Scientist: The target is the small ribosomal subunit protein uS10c. The site spans several strands and a proline-rich loop, and the binder is a nanobody, numbered sequentially rather than by an antibody scheme.

Target: MTVTQQPKIRIKLKAYNSSLLNTSCKKIVDTAERTNAIAVGPIPLPTKRRIYCVLRSPHVDKDSREHFEIRSHRRIIDIHQPSSQTIDALMKLNLPSGVDIEVKL

Starting nanobody: QLQLVESGGGLVQAGGSMRLSCAASGSADDYSDGWHRQAPGKQRELVAAIASDVTNYDDSVKGRFTISRDNTKNTVYLQMNSLKVEDTAVYYCAREESTSDYENWYWGQGTQVTVSS

In silico complex, binder last:
């Protein structure tokens, strides 16, 4: 039995380097288009910010608090009607190690 | 449930301008907002998206359309300038919730934009 489902691949990308993220998104979109799939995106998501507040010691120096901000840039790409060629090409795609990729089928 | 309400569509002559508005219920801190359009007989396509201070535009509208967001009114705008007949479509406001593993687009009902020659 073959049941037609809405064929969609969602690729979620995260990186601390926005330039690296943008380059990786372009590679994915180009790959989908070369294999006749429909790419929607890259759609920007809100940048995740994590602020760390580090106290050296209570009452040693009340102005000595330090704040560290880590930004995680995020994008999504939805690929519609991917073919077996599309999936194969995406799996063979080399992306930089600084980009975290999550694929949802 | 999140509701998106589009307004501002209608009939406009080619070369004209129009601004679409999308009012959202609820806070939008962790959402990506955008505009999509669907012309008769064509697939729905992304026109513009905005999250925080990052925007993305389809190449066919770059330089003519501007997406913006007013957080005090929780409203997303699409300013459309130099309209062409090819821009005729139903325009949908969309919101993507992806703060963790969510993967849902929320869609409005759509507003018709018709560009006459």
């Amino acid at each position: 039995m073959t049941v037609t489902q809405q064929p969609k691949i969602r690729i979620k990308l995260k990186a601390y380097n926005s330039s690296l993220l943008n380059t990786s998104c372009k590679k994915i979109v180009d790959t989908a288009e070369r294999t006749n799939a429909i790419a929607v995106g890259p759609i920007p998501l809100p940048t995740k910010r994590r602020i760390y507040c580090v106290l050296r010691s209570p009452h040693v120096d009340k102005d000595s608090r330090e704040h560290f901000e880590i930004r995680s840039h995020r994008r999504i790409i939805d690929i519609h009607q991917p073919s077996s060629q599309t999936i194969d090409a995406l799996m063979k795609l080399n992306l930089p190690s600084g980009v975290d990729i999550e694929v949802k089928l | 449930q999140l509701q998106l309400v589009e307004s501002g569509g209608g009939l406009v002559q080619a070369g004209g301008s129009m601004r679409l508005s999308c009012a959202a219920s609820g806070s939008a801190d962790d959402y990506s907002d955008g505009w999509h359009r669907q012309a008769p007989g064509k697939q729905r396509e992304l026109v513009a998206a905005i999250a925080s201070d990052v925007t993305n535009y389809d190449d066919s509208v770059k330089g003519r359309f501007t997406i913006s967001r007013d957080n005090t009114k929780n409203t997303v705008y699409l300013q459309m300038n130099s309209l062409k007949v090819e821009d005729t479509a139903v325009y949908y406001c969309a919101r993507e919730e992806s703060t963790s593993d969510y993967e849902n687009w929320y869609w409005g009902q759509g507003t018709q934009v018709t560009v006459s020659s």

Colleague: Every structure and binding effect here is a prediction, and nothing is measured. All mutations are in the binder, and each design is compared with the incumbent, the best so far.

Scientist: What does Glu103Thr do in CDR3?

Colleague: Computed binding goes down. The glutamate's backbone hydrogen-bonds to target Arg10. Threonine could do that too, but this design has no reliable pose, so the drop is unexplained.

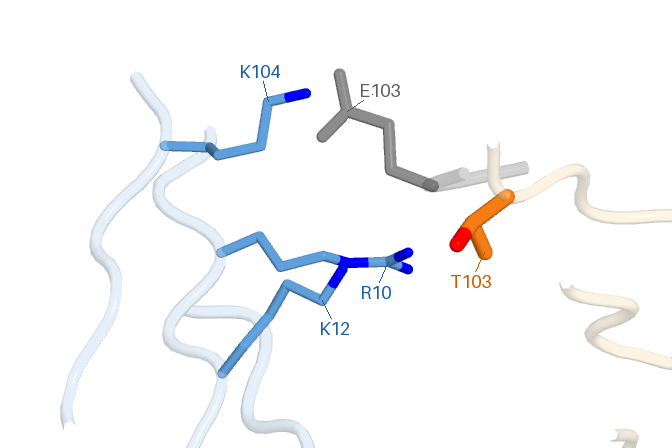
Glu103Thr overlaid on the earlier pose near target Arg10 and Lys12, with the old side chain gray, the new orange and target residues blue. These views use one predicted model apiece and draw its polar contacts as dashes; the discussion ignores those that don't recur across predictions.

Scientist: And Tyr31Trp in CDR1?

Colleague: It ranks about level, so tyrosine stays. Tyrosine only grazes target Pro46, and where tryptophan would sit is uncertain.

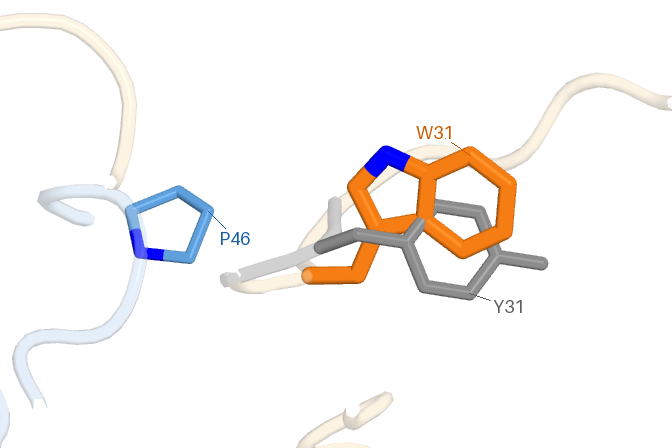
Tyr31Trp beside target Pro46.

Scientist: What about Asn56Ser in CDR2?

Colleague: It ranks lower. Asparagine hydrogen-bonds to the backbone of target Pro42. Serine may be too short to reach, though no dependable structure confirms that.

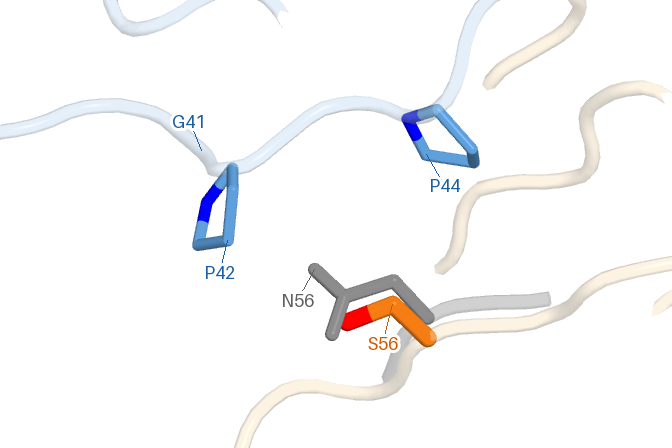
Asn56Ser on the earlier pose, with target Gly41, Pro42 and Pro44.

Scientist: How does Thr99Tyr fare in CDR3?

Colleague: It is predicted to weaken binding. Threonine has no persistent partner on the target and the variant's placement is unclear, so the contacts offer no reason.

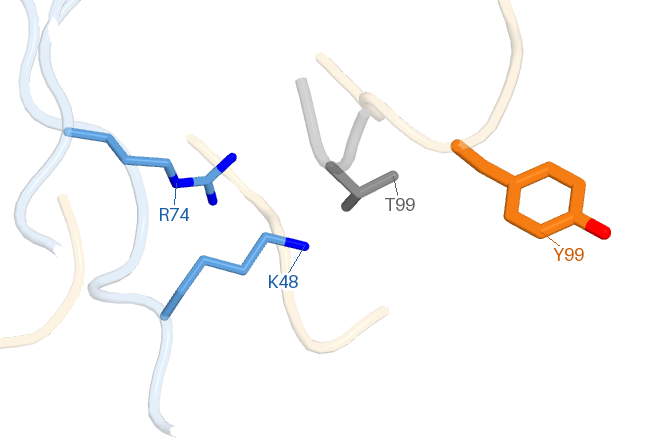
Thr99Tyr on the earlier pose, with target Lys48 and Arg74.

Scientist: What about Ala49Ser/Ser52Asp/Ser98Asp, across CDR2 and CDR3?

Colleague: Computed binding goes up, and this becomes the incumbent. Position 49 still brushes target Ile43 and Pro44, and now Pro42 too. Position 52, previously just skimming target Pro46 and Thr47, rests against the proline and hydrogen-bonds to the threonine's backbone. Position 98 trades packing against target Leu45 for a salt bridge to Arg74, while binder Asp30 gains one to target Lys48. Negative charge plausibly suits this basic patch, but no single mutation can take the credit.

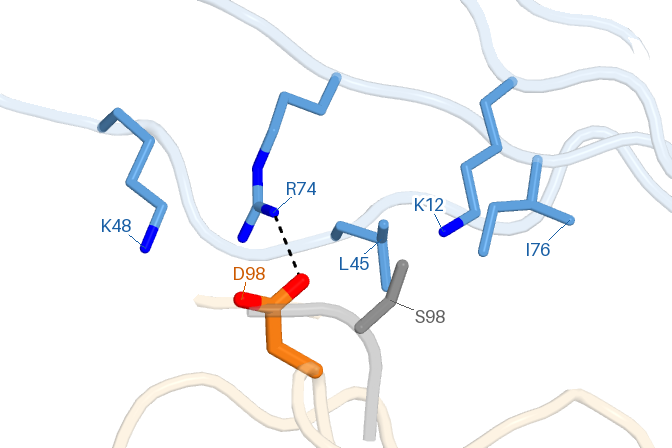
Ser98Asp among target Leu45, Lys48 and Arg74.

Scientist: On that background, what does Val54Leu/Asp101Gly/Tyr102Leu do?

Colleague: It ranks far lower. In the incumbent, CDR2's Val54 lies against target Pro44. In CDR3, Asp101 hardly reaches target Lys104, and binder Tyr102 makes no lasting contact. Leucine might crowd the proline, or glycine loosen the loop, but the pose is unresolved and the effects are inseparable.

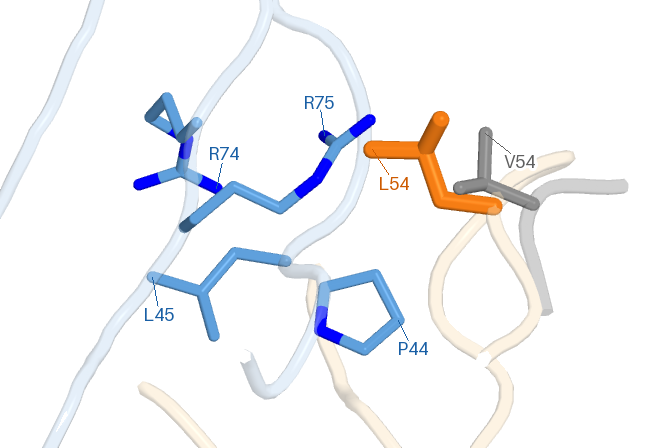
Val54Leu on the earlier pose, with target Pro44 and Leu45.

Scientist: And Ser49Tyr in CDR2?

Colleague: Computed binding falls sharply. Serine lightly touches target Pro42, Ile43 and Pro44, and the variant finds no convincing fit. There is probably too little room for an aromatic ring.

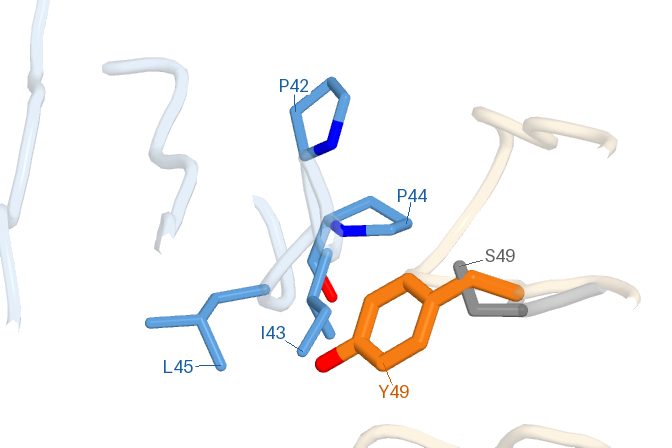
Ser49Tyr on the earlier pose, with target Pro42, Ile43 and Pro44.

Scientist: What happens with Ala51Gly, also in CDR2?

Colleague: It is far inferior by the score. Alanine nestles against target Pro44, Leu45 and Pro46. The glycine design cannot be placed reliably, but losing the methyl presumably removes packing and makes the backbone more flexible.

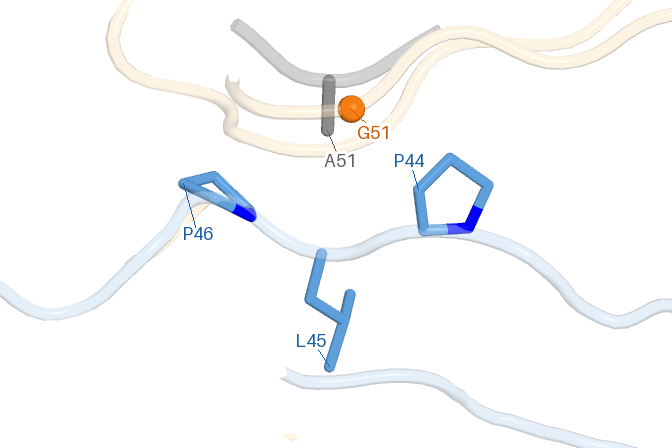
Ala51Gly on the earlier pose, with target Pro44, Leu45 and Pro46.

Scientist: And Ala51Val?

Colleague: That also ranks far lower. No trustworthy arrangement replaces alanine's fit against the target loop. Valine is hydrophobic too, so its branched bulk is the likely problem.

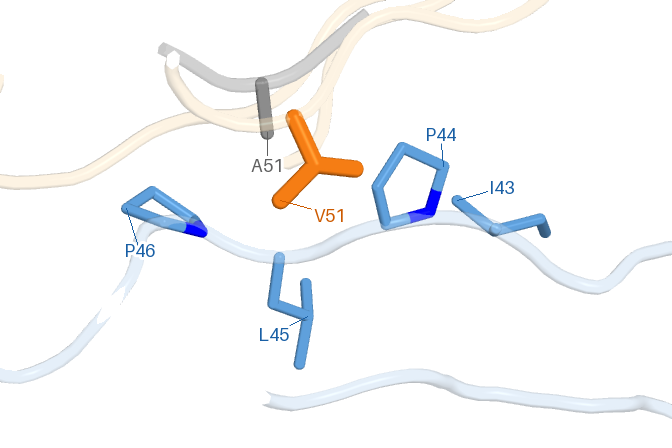
Ala51Val on the earlier pose, with target Pro44, Leu45 and Pro46.

Scientist: What does Asp98Trp do in CDR3?

Colleague: It is predicted to weaken binding greatly. Aspartate forms a salt bridge with target Arg74, which a neutral indole cannot do. With the new pose uncertain, either lost charge or added bulk could be responsible.

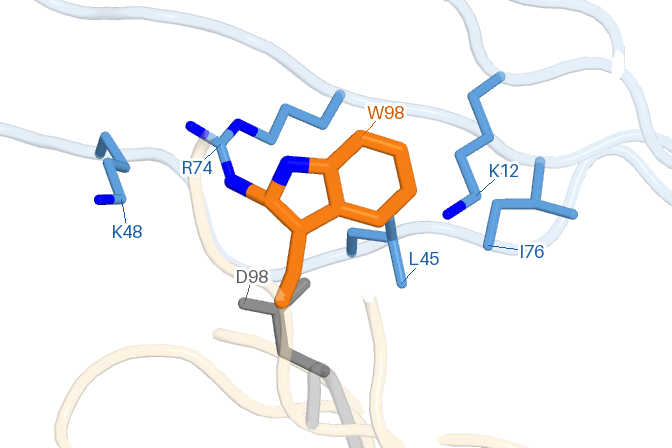
Asp98Trp among target Lys12, Leu45 and Arg74.

Scientist: And Glu96Leu, in the same loop?

Colleague: It ranks higher and is carried forward. Glutamate's salt bridge to target Arg10 gives way to leucine packing against target Ile43 and Ile76. Covering those hydrophobic side chains seems to be worth more than an ion pair that competes with water.

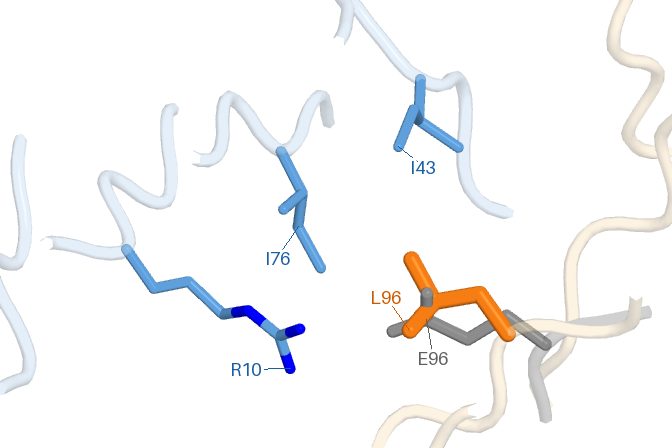
Glu96Leu with target Arg10, Ile43 and Ile76.

Scientist: How about Ile50Tyr/Ala51Val/Asp98Gly?

Colleague: Computed binding drops steeply, and no clear pose emerges. CDR2's Ile50 only grazes target Pro44, but binder Ala51 fits closely against that loop. Binder Asp98 now pairs with target Lys12 and Arg74 and leans on Leu45, using a side chain that glycine lacks. Ala51Val is damaging alone in the earlier background, so it may account for much of this.

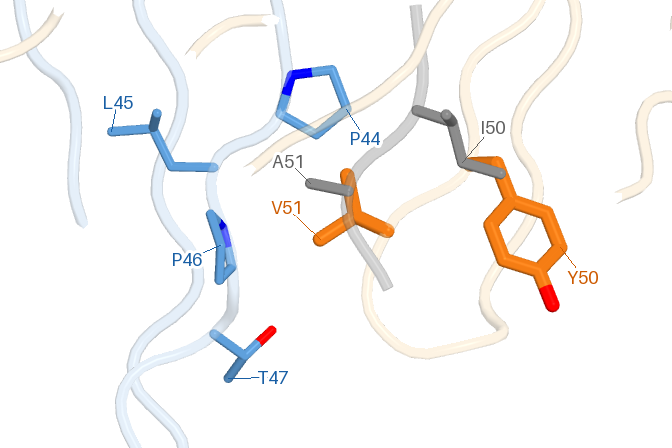
Ile50Tyr/Ala51Val beside target Pro44, Leu45 and Pro46.

Scientist: What about Asp29Lys in CDR1?

Colleague: Computed binding is essentially unchanged, and the incumbent stands. Aspartate skims target Pro46, while lysine has no stable contact. The position seems peripheral enough to tolerate either charge.

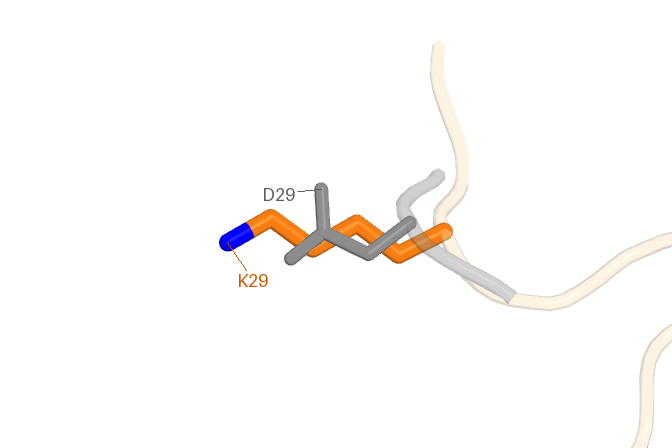
Asp29Lys, with no target residue close enough to draw.

Scientist: And Ser32Asn, also in CDR1?

Colleague: It is inferior by the score. Both residues hydrogen-bond to the backbone of target Pro44, and asparagine adds packing against Ile43. Binder Asp98 gains contact with target Ile76, but binder Asn56 loses its packing against target Pro42. The larger side chain may shift the interface unfavorably.

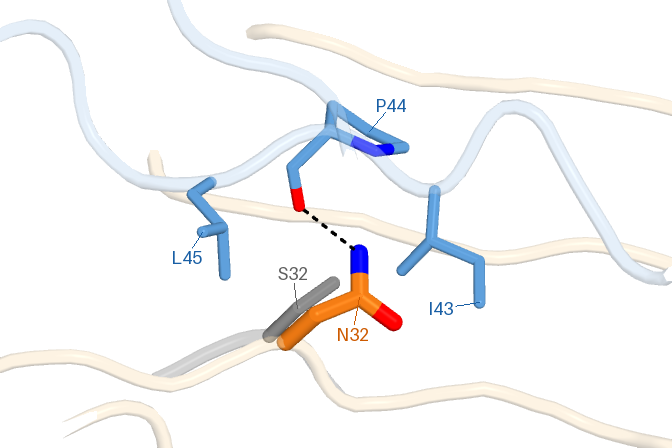
Ser32Asn with target Ile43, Pro44 and Leu45.

Scientist: What does Asp52Glu do in CDR2?

Colleague: It roughly ties, so aspartate remains. Both acids rest on target Pro46. Glutamate adds a hydrogen bond to the backbone of target Thr47, absent in this incumbent, without an evident benefit.

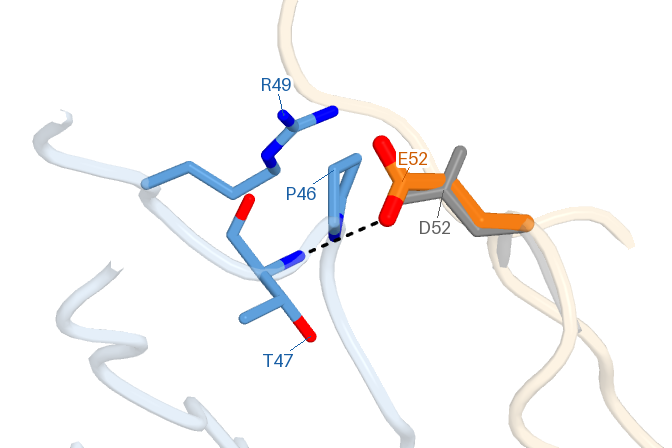
Asp52Glu near target Pro46, Thr47 and Arg49.

Scientist: And Ala51Met?

Colleague: It is predicted to weaken binding severely, leaving no credible pose. Alanine's niche against target Pro44, Leu45 and Pro46 apparently cannot take even a flexible larger chain. Together with glycine and valine, this suggests a methyl-sized space.

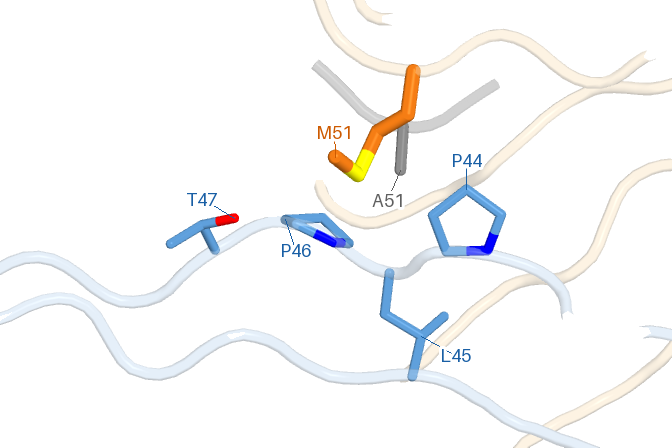
Ala51Met beside target Pro44, Leu45 and Pro46.

Scientist: How does Asp52Trp compare?

Colleague: It ranks lower. Aspartate's contact with target Pro46 disappears, and tryptophan finds no steady substitute. Binder Asn56 also stops packing against target Pro42, so the big ring may unsettle CDR2.

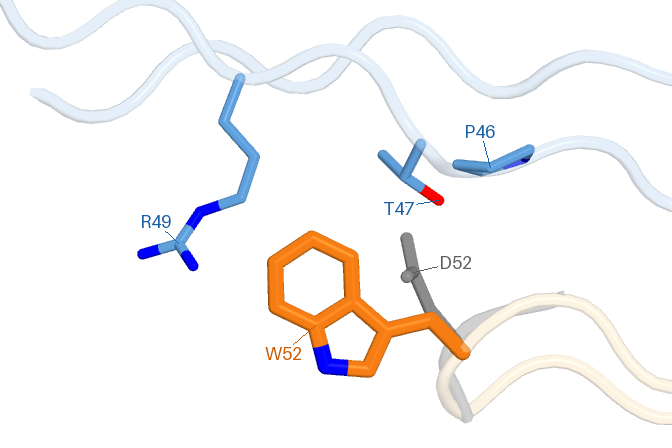
Asp52Trp near target Pro46, Thr47 and Arg49.

Scientist: What about Ser32Ala/Asp52Gly/Leu96Glu, across all three CDRs?

Colleague: Computed binding goes down a long way. In the incumbent, the serine hydrogen-bonds to target Pro44, the aspartate meets target Pro46, and the leucine covers target Ile43 and Ile76. The variant has no settled pose. Restoring glutamate reverses an earlier gain, but each mutation's share is unknown.

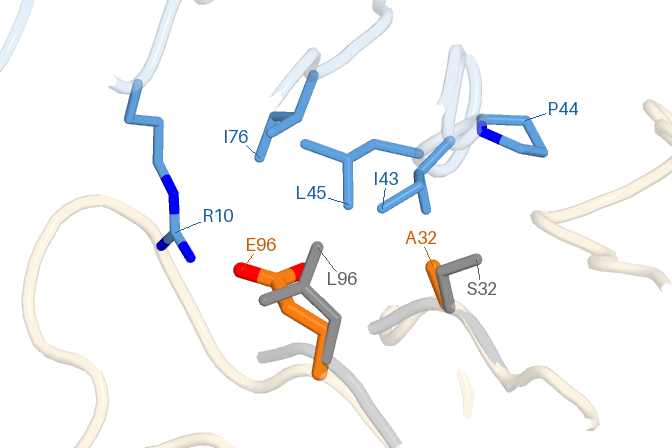
Ser32Ala/Leu96Glu on the earlier pose, with target Arg10, Ile43, Pro44 and Ile76.

Scientist: And Glu103Thr on the present incumbent?

Colleague: Here it is predicted to strengthen binding, and it is kept. Glutamate no longer has a stable contact, whereas threonine packs against target Arg10, hydrogen-bonds to it through its own backbone, and also hydrogen-bonds to target Lys12. Binder Leu46 and Asp98 gain packing against target Ile43 and Ile76, respectively. The same mutation ranks lower in the starting nanobody, so the intervening changes may have repositioned CDR3.

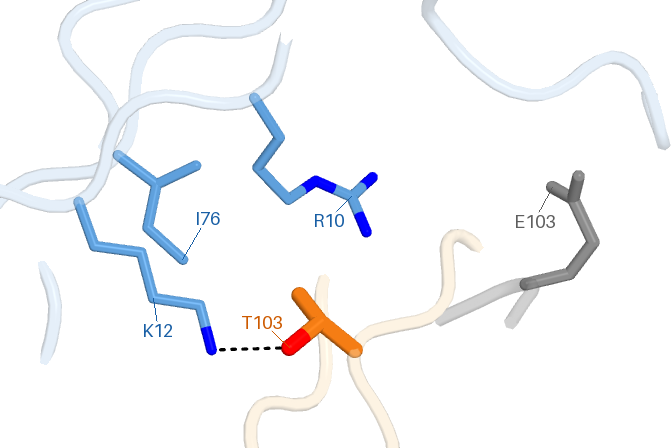
Glu103Thr with the old binder overlaid on the new pose, near target Arg10, Lys12 and Ile76.

Scientist: Which design is best overall?

Colleague: The one carrying Ala49Ser/Ser52Asp/Glu96Leu/Ser98Asp/Glu103Thr. It ranks far higher than the start, and its predicted interface is moderately confident.

Its sequence: QLQLVESGGGLVQAGGSMRLSCAASGSADDYSDGWHRQAPGKQRELVASIADDVTNYDDSVKGRFTISRDNTKNTVYLQMNSLKVEDTAVYYCARLEDTSDYTNWYWGQGTQVTVSS

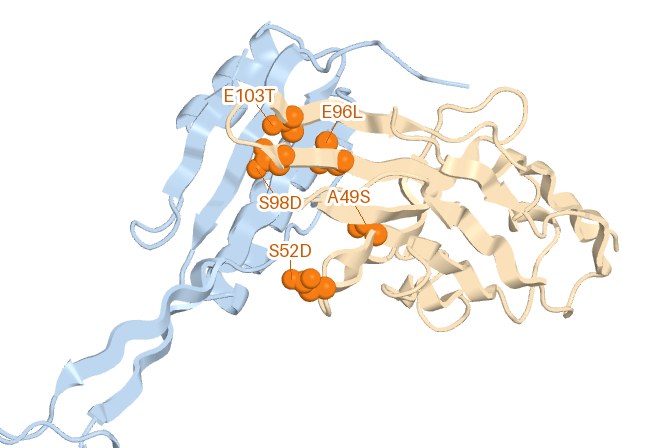
The final complex, with the target pale blue, the binder pale orange and side chains that differ from the start as orange spheres.

Scientist: So what does this target want from a binder?

Colleague: The predictions favor a close fit along the target loop from Pro42 to Pro46. On the binder, that means alanine at 51, valine at 54, a small residue at 49 and either acid at 52, with Ser32 and Asn56 hydrogen-bonding to the loop's backbone.

They also favor hydrophobic cover for target Ile43 from binder Leu46, Leu96 and Trp105, and acids at binder positions 30 and 98 facing the patch of target Lys12, Lys48 and Arg74. Binder Thr103 suits target Arg10 and Lys12, though its advantage appears only with the other retained mutations.

They argue against resizing binder Ala51, enlarging Ser32, shortening Asn56, or putting large aromatics at 49, 52, 98 or 99.